Target, the quinol monooxygenase YgiN from Streptomyces: MNALNKPQEDLRTTVVIAGRVFVPVEEVETFVAEARATSYPLAAANPGNVLMSFCVEDAATGAVTVLEQWTSQEALDRHVATPEITALLTAWGPRIRNEVRRFDVDETDLRS

Starting binder, an antibody Fv: VH: EVQLVESGGGLVQPGGSLRLSCAASGFDISDYFMHWVRQAPGKGLEWVGWIDLFADSTDYADSVKGRFTISADTSKNTAYLQMNSLRAEDTAVYYCARLRVNRDYWGQGTLVTVSS VL: DIQMTQSPSSLSASVGDRVTITCRASQDIIGELAWYQQKPGKAPKLLIYSADKLKSGVPSRFSGSGSGTDFTLTISSLQPEDFATYYCQQEFLVSRTFGQGTKVEIK

Predicted structure:
């Protein structure tokens, strides 16, 4: 176990948030518009954000695909701690069903 | 190794002030969110607040907002909790903690007693 | 803020019992839920993160489940060292709010 004998916090990890939220059908376009308008500029300004995407998957069911990639937990926490993002999460939380998952991953080279 | 050591607890009268310290070793506090969590005698854990030194930001539980201030001195690798306008319900063991999703470090706690 | 409601507030159990503790969040927190164990006079320690992932070194008799608003900590066969107070904590917002705790006592 030579390569993995280090304490876990010393390992480089990225955080991926991926999956779906389900929004009431009549609110799906409003949700995506608000999520993009709030999240995209703030994520672009966060040097730890690699990817931020909210897309309608199926308007008839209210399905929205969410994909985010962050270089560290601290970068994601900083994003969530932003007052506008905290407000977005708090306001929509009771109105959506959330099937998004968090993955803590080590990046690997495609040609490794 | 990561270590957190709180100090500065003691007896204080209502309306008084007290400053707690959290000396960190084994990591740089400017790289992490640092949290304060308290526990009144015989009661549960209550989150007090956090500081993020990278973004120079803080947040607080409603019960202490306006009375408590979290700060840090990176040259001493130490976080502080300034408590003003203390009340009897602030009596608790105060912990500083480094809380990540998959790993936690806590100090031993320091007791603050607010009593006449 | 996100309120975390634990149930029961206390329970009595014997060594070998299966113990189940529940936690309900005031809003959907996905799977961003941690469980902590605390023994008298000690700081809390993390057992479960992300609802169902065991922290390194935690015995496999501990398990977590749930998503959305309802979460469960299970101890499959209670051991003498498991008599403690257990707290859930949301990890969804940075504010890290805790449930009120569940005290597990020896019967």
């Amino acid at each position: 176990m030579n390569a993995l004998n280090k304490p876990q916090e010393d390992l480089r990890t990225t955080v991926v948030i991926a999956g779906r939220v389900f929004v009431p059908v009549e609110e799906v376009e409003t949700f995506v518009a608000e999520a993009r308008a709030t999240s995209y500029p703030l994520a672009a300004a966060n040097p730890g954000n690699v990817l931020m995407s909210f897309c309608v998957e199926d308007a008839a069911t209210g399905a929205v695909t969410v994909l985010e990639q962050w270089t560290s937990q601290e970068a994601l926490d900083r994003h969530v701690a932003t007052p506008e993002i905290t407000a977005l999460l708090t306001a929509w939380g009771p109105r959506i069903r959330n099937e998004v998952r968090r993955f803590d991953v080590d990046e690997t080279d495609l040609r490794s | 190794e990561v270590q957190l050591v709180e100090s500065g607890g003691g007896l204080v009268q209502p309306g008084g002030s007290l400053r707690l310290s959290c000396a960190a070793s084994g990591f740089d506090i400017s790289d992490y969110f640092m949290h304060w969590v308290r526990q009144a005698p015989g009661k549960g854990l209550e989150w007090v607040g956090w500081i993020d030194l990278f973004a120079d930001s803080t947040d607080y539980a409603d019960s202490v907002k306006g009375r408590f201030t979290i700060s840090a001195d990176t040259s001493k690798n130490t976080a502080y909790l300034q408590m003003n306008s203390l009340r009897a319900e602030d009596t608790a063991v105060y912990y500083c903690a480094r809380l990540r999703v998959n790993r936690d470090y806590w100090g031993q706690g320091t007791l603050v007693t607010v009593s006449s | 803020d996100i309120q975390m409601t634990q149930s029961p507030s206390s329970l009595s159990a014997s060594v070998g019992d299966r113990v189940t503790i529940t936690c309900r969040a005031s809003q959907d927190i996905i799977g961003e839920l941690a469980w902590y164990q605390q023994k008298p006079g000690k700081a809390p320690k993390l057992l479960i993160y992300s609802a169902d992932k065991l922290k390194s070194g935690v015995p496999s008799r501990f398990s977590g489940s749930g998503s959305g608003t309802d979460f469960t900590l299970t101890i499959s066969s209670l051991q003498p060292e498991d008599f403690a107070t257990y707290y859930c904590q949301q990890e969804f917002l940075v504010s890290r709010t805790f449930g009120q705790g569940t005290k597990v006592e020896i019967k």

The site spans a helical stretch of the target from Gln73 to Gly93, the strand residues Arg101, Arg102 and Asp104, and loop residues including Glu9 and Asn98. It combines charged side chains with a hydrophobic patch at Val80 and Leu89. Binder residues are marked HC (heavy chain) or LC (light chain) and numbered sequentially along each chain; unmarked residues are the target's. All structures and outcomes here are model predictions, not experimental results. Each trial is made from, and compared with, the parent sequence, meaning the best design so far.

The first trial assesses HC phenylalanine 33 to aspartate, and the binder is predicted to fall far below the parent sequence. The CDR-H1 ring lies against Asp77 and Arg78, whereas the variant cannot be placed reliably on the target. Aspartate gives up that surface and probably brings a negative charge too close to Asp77.

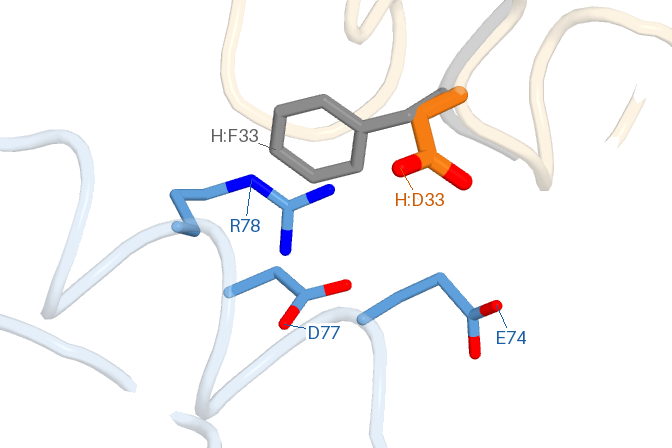
HC phenylalanine 33 to aspartate, overlaid on the earlier pose near Glu74, Asp77 and Arg78, with the old side chain gray, the new one orange and target residues blue. Only one of the repeated predictions is pictured each time, with dashes for its possible hydrogen bonds; some don't hold up in repeat predictions, and the text doesn't count them.

In the variant combining HC arginine 98 to tyrosine, HC arginine 100 to lysine and HC arginine 103 to proline, the modelled interaction is weakened. HC Tyr98 trades a salt bridge with Glu9 for a hydrogen bond to Glu74. HC Lys100 keeps the contact with Gln73 but not the bridge to Glu74, and HC Pro103 loses touch with Glu9. Removing so much CDR-H3 charge beside acidic residues may hurt, as may a rigid proline in the loop.

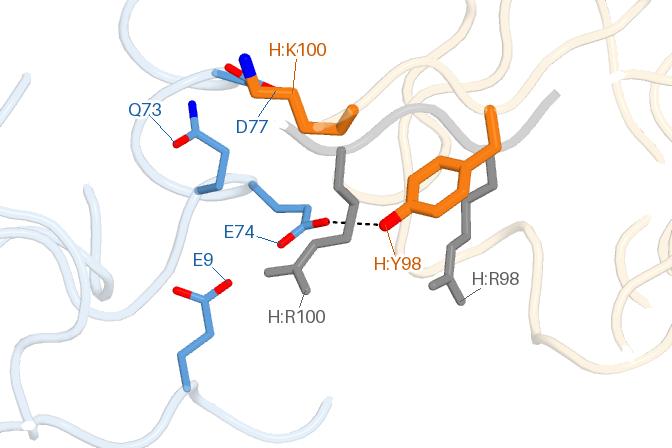
HC arginine 100 to lysine and HC arginine 98 to tyrosine, with Glu9, Gln73, Glu74 and Asp77.

HC arginine 98 to tyrosine on its own is predicted to be on par with the parent sequence. The Glu9 salt bridge goes and the tyrosine only grazes Glu74. That bridge appears dispensable, so the previous loss probably comes from the other two mutations or from the combination.

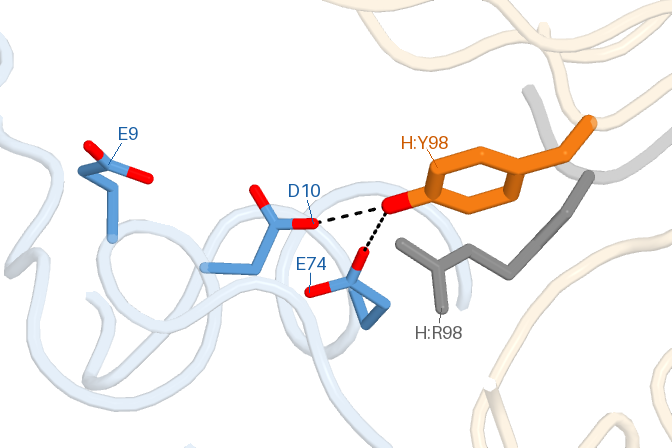
HC arginine 98 to tyrosine, with Glu9, Asp10 and Glu74.

The binder with HC tryptophan 50 to phenylalanine is expected to underperform the parent sequence. The tryptophan rests on Ala81, while the smaller ring makes no lasting contact. Other contacts rearrange, and HC Tyr32 leaves Glu74, which suggests that the larger ring helps support neighbouring loops.

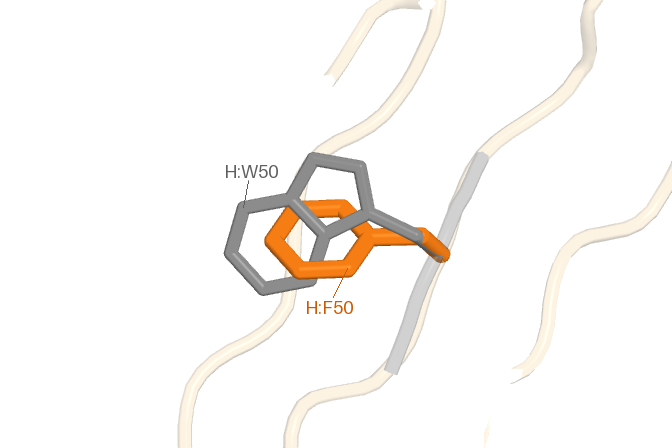
HC tryptophan 50 to phenylalanine, with the old binder overlaid on the new pose and no target residue near enough to draw.

Together, HC arginine 100 to serine, HC asparagine 102 to serine and HC tyrosine 105 to serine improve predicted binding. HC Ser100 replaces a salt bridge to Glu74 with a hydrogen bond. HC Ser102 hydrogen-bonds to Asp104, where the asparagine only brushed Gln73, and HC Ser105 gives up a hydrogen bond to Glu9. LC Asp52 also gains a salt bridge with Arg101. Short hydroxyl side chains may let CDR-H3 fit better against the carboxylates, though no single mutation can be credited. All three enter the parent sequence.

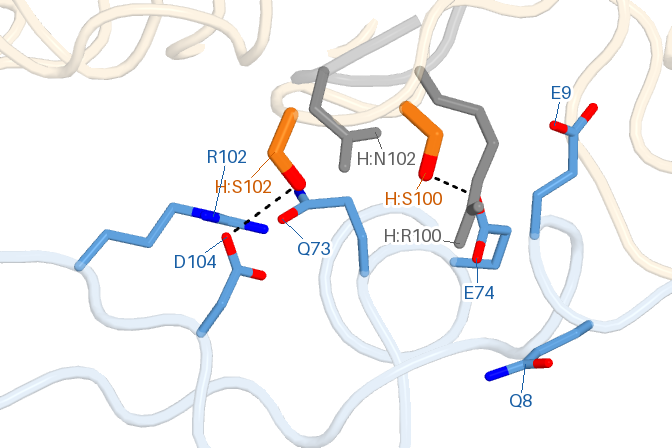
HC arginine 100 to serine and HC asparagine 102 to serine, with Gln8, Glu9, Gln73, Glu74, Arg102 and Asp104.

With LC phenylalanine 92 to leucine, the binder is predicted to outperform the parent sequence. The phenylalanine sits against Leu89, whereas the leucine just reaches Val80. Elsewhere, HC Arg103 moves its hydrogen bond from the Asp10 backbone to Thr13, and HC Trp50 leaves Ala81. These contacts do not explain the gain. The leucine is carried forward.

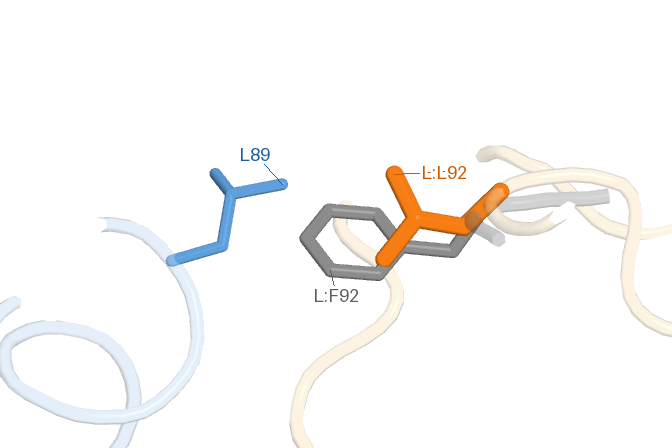
LC phenylalanine 92 to leucine, with Leu89.

In the HC phenylalanine 27 to leucine variant, the computed interaction is preserved. Neither side chain holds a contact with the target, which probably explains the tolerance. The parent sequence keeps its phenylalanine.

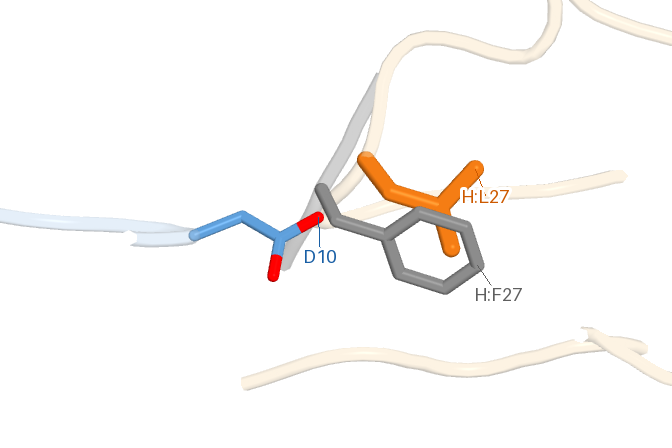
HC phenylalanine 27 to leucine, with Asp10.

LC arginine 96 to leucine gives what is predicted to be a far poorer binder than the parent sequence. The CDR-L3 arginine forms a salt bridge with Asp77, and leucine offers that carboxylate no partner. The hydrogen bonds from HC Ser100 and HC Ser102 also disappear, and new packing on Val80 and Ala81 does not compensate. This charge pair seems to anchor the wider interface.

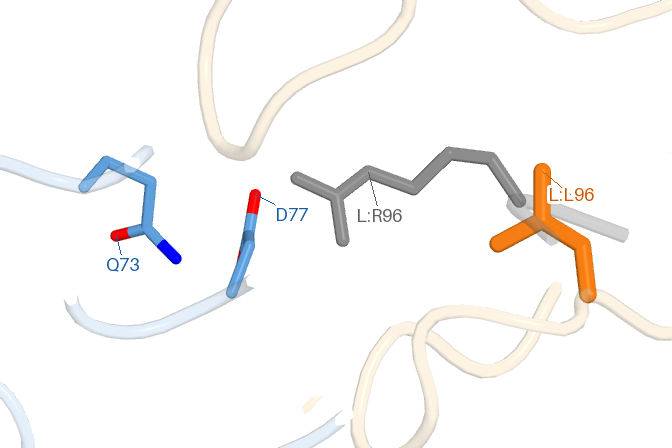
LC arginine 96 to leucine, with Gln73 and Asp77.

The binder with LC leucine 93 to tryptophan is expected to outbind the parent sequence. By this stage the leucine makes only slight contact with Val80, while the indole spreads over Val80, Thr86 and Leu89. Covering this largely nonpolar patch is the likely source of the gain, and the tryptophan joins the parent sequence.

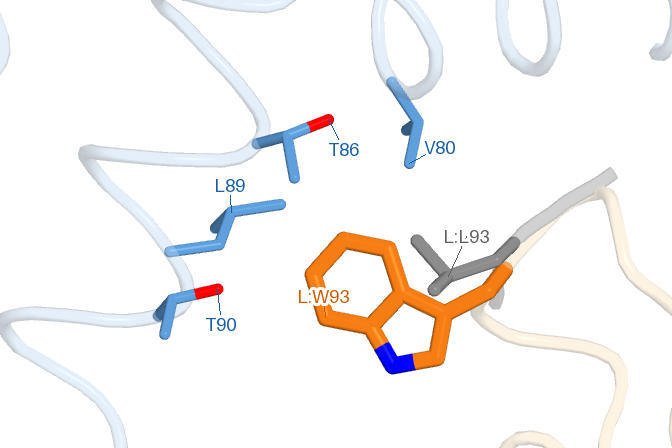
LC leucine 93 to tryptophan, with Val80, Thr86, Leu89 and Thr90.

HC phenylalanine 54 to tyrosine leaves predicted binding about the same. Both rings lie against Arg78, as suits an aromatic beside a guanidinium group, and the hydroxyl appears to add nothing. The mutation is not kept.

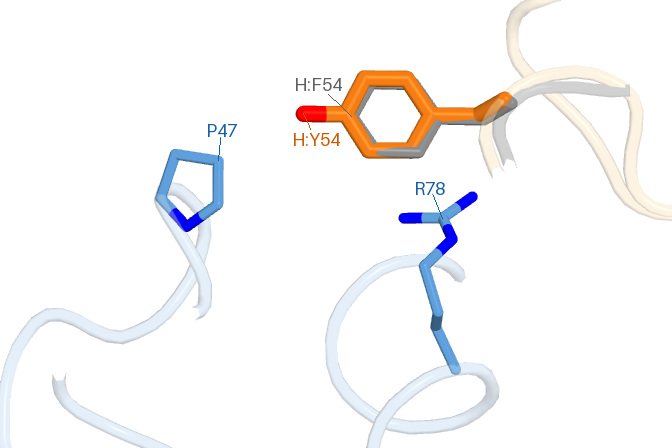
HC phenylalanine 54 to tyrosine, with Pro47 and Arg78.

With HC tyrosine 32 to arginine, the binder is predicted to do far worse than the parent sequence. The arginine keeps the tyrosine's packing on Glu74 and adds a salt bridge to it. However, the pose shifts, HC Phe33 leaves Glu74, and HC Ser100 and HC Ser102 lose their hydrogen bonds. The new charge pair apparently comes at the expense of the surrounding fit.

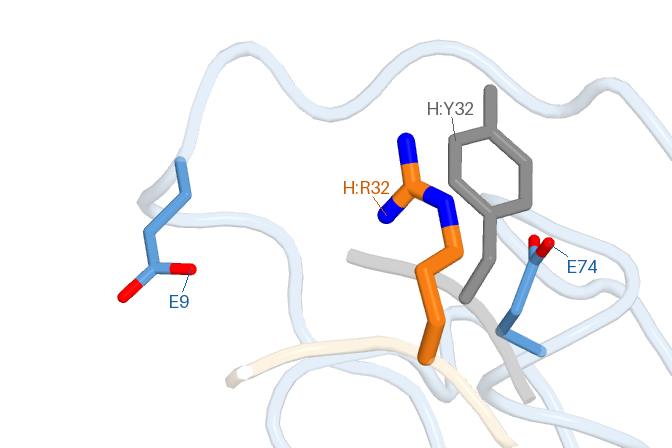
HC tyrosine 32 to arginine, with Glu9 and Glu74.

In the HC arginine 103 to lysine variant, the modelled interaction holds steady. The arginine skims Glu9 and Asp10, and the lysine skims Thr13. Either basic residue seems adequate at this edge, and the arginine stays.

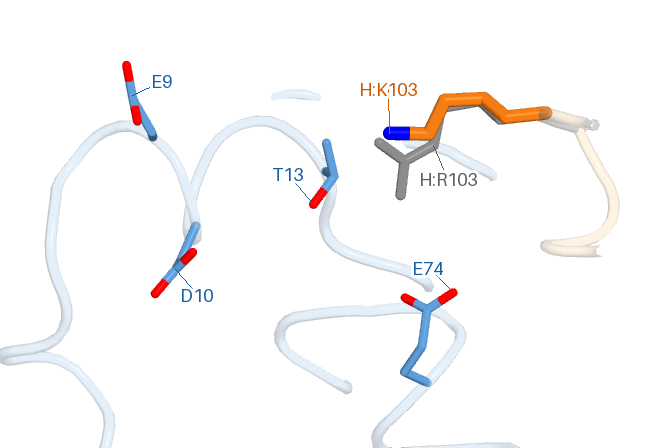
HC arginine 103 to lysine, with Glu9, Asp10, Thr13 and Glu74.

LC tyrosine 49 to tryptophan is predicted to make a poorer binder than the parent sequence. This framework tyrosine lightly touches Arg102 and Asp104, while the tryptophan presses on Asp104. A bulky, mostly nonpolar ring may suit that carboxylate badly, though the contacts alone do not establish the cause.

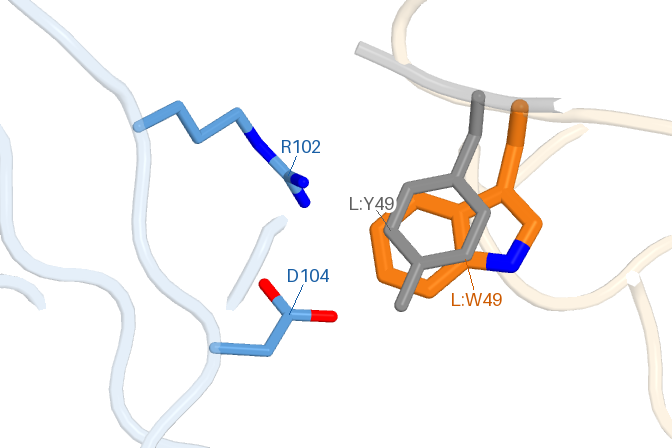
LC tyrosine 49 to tryptophan, with Arg102 and Asp104.

The binder with HC glycine 26 to asparagine, HC arginine 103 to tyrosine and LC valine 94 to phenylalanine is expected to fall far short of the parent sequence. Beforehand, HC Gly26 has no stable contact, HC Arg103 is peripheral and LC Val94 sits against Asp77. The variant yields no dependable pose. A phenyl ring might crowd Asp77, but the three effects cannot be separated.

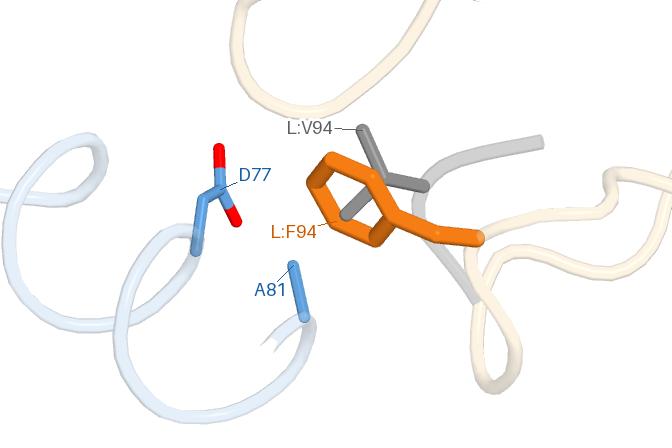
LC valine 94 to phenylalanine, with Asp77 and Ala81.

LC lysine 53 to phenylalanine makes little difference to predicted binding. It removes a positive charge close to Arg101 and puts a ring against Phe103. Both changes look favourable, so the contacts leave the flat result unexplained. The lysine remains.

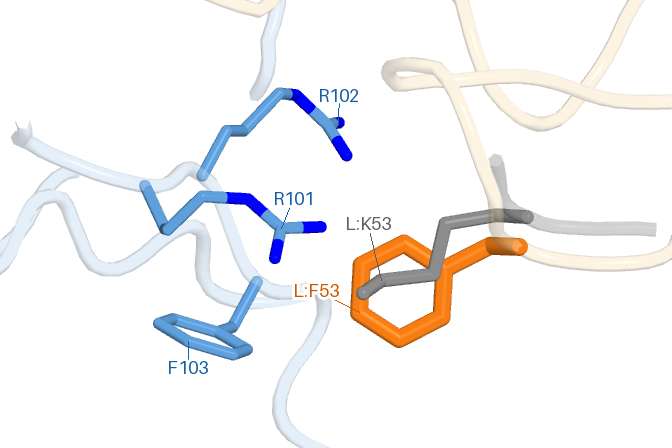
LC lysine 53 to phenylalanine, with Arg101, Arg102 and Phe103.

The best design carries HC Ser100, HC Ser102, HC Ser105, LC Leu92 and LC Trp93. It has a confidently modelled interface and is predicted to bind far better than the starting Fv.

Final sequence: VH: EVQLVESGGGLVQPGGSLRLSCAASGFDISDYFMHWVRQAPGKGLEWVGWIDLFADSTDYADSVKGRFTISADTSKNTAYLQMNSLRAEDTAVYYCARLSVSRDSWGQGTLVTVSS VL: DIQMTQSPSSLSASVGDRVTITCRASQDIIGELAWYQQKPGKAPKLLIYSADKLKSGVPSRFSGSGSGTDFTLTISSLQPEDFATYYCQQELWVSRTFGQGTKVEIK

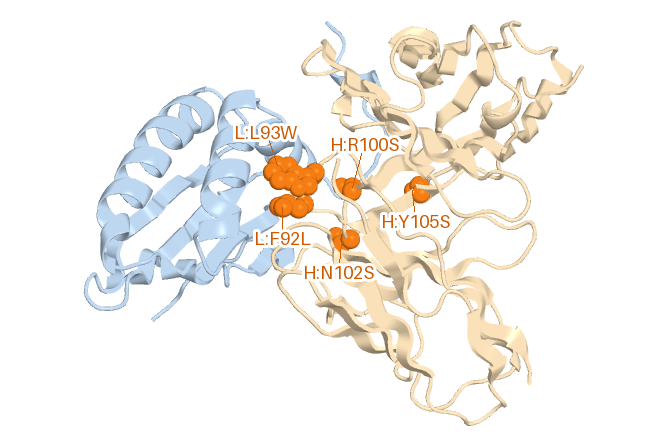
The final complex, with the target pale blue, the binder pale orange and side chains that differ from the start as orange spheres.

The predictions favor an interface built around Glu74, Asp77 and Arg78, with LC Arg96 pairing with Asp77, the aromatic HC Tyr32 and HC Phe33 lying along the helix, and phenylalanine or tyrosine at HC 54 against Arg78. They favor a large aromatic at LC 93 over Val80, Thr86 and Leu89, with leucine at LC 92 and tryptophan retained at HC 50. In CDR-H3 they favor the three serines as a set, with HC Ser100 and HC Ser102 hydrogen-bonding to Glu74 and Asp104. HC 27, HC 98 and LC 53 tolerate the substitutions tried. The changes to avoid are arginine at HC 32, aspartate at HC 33, loss of the LC Arg96 charge and tryptophan at LC 49, and the combinations containing HC Pro103 or LC Phe94 also fare poorly.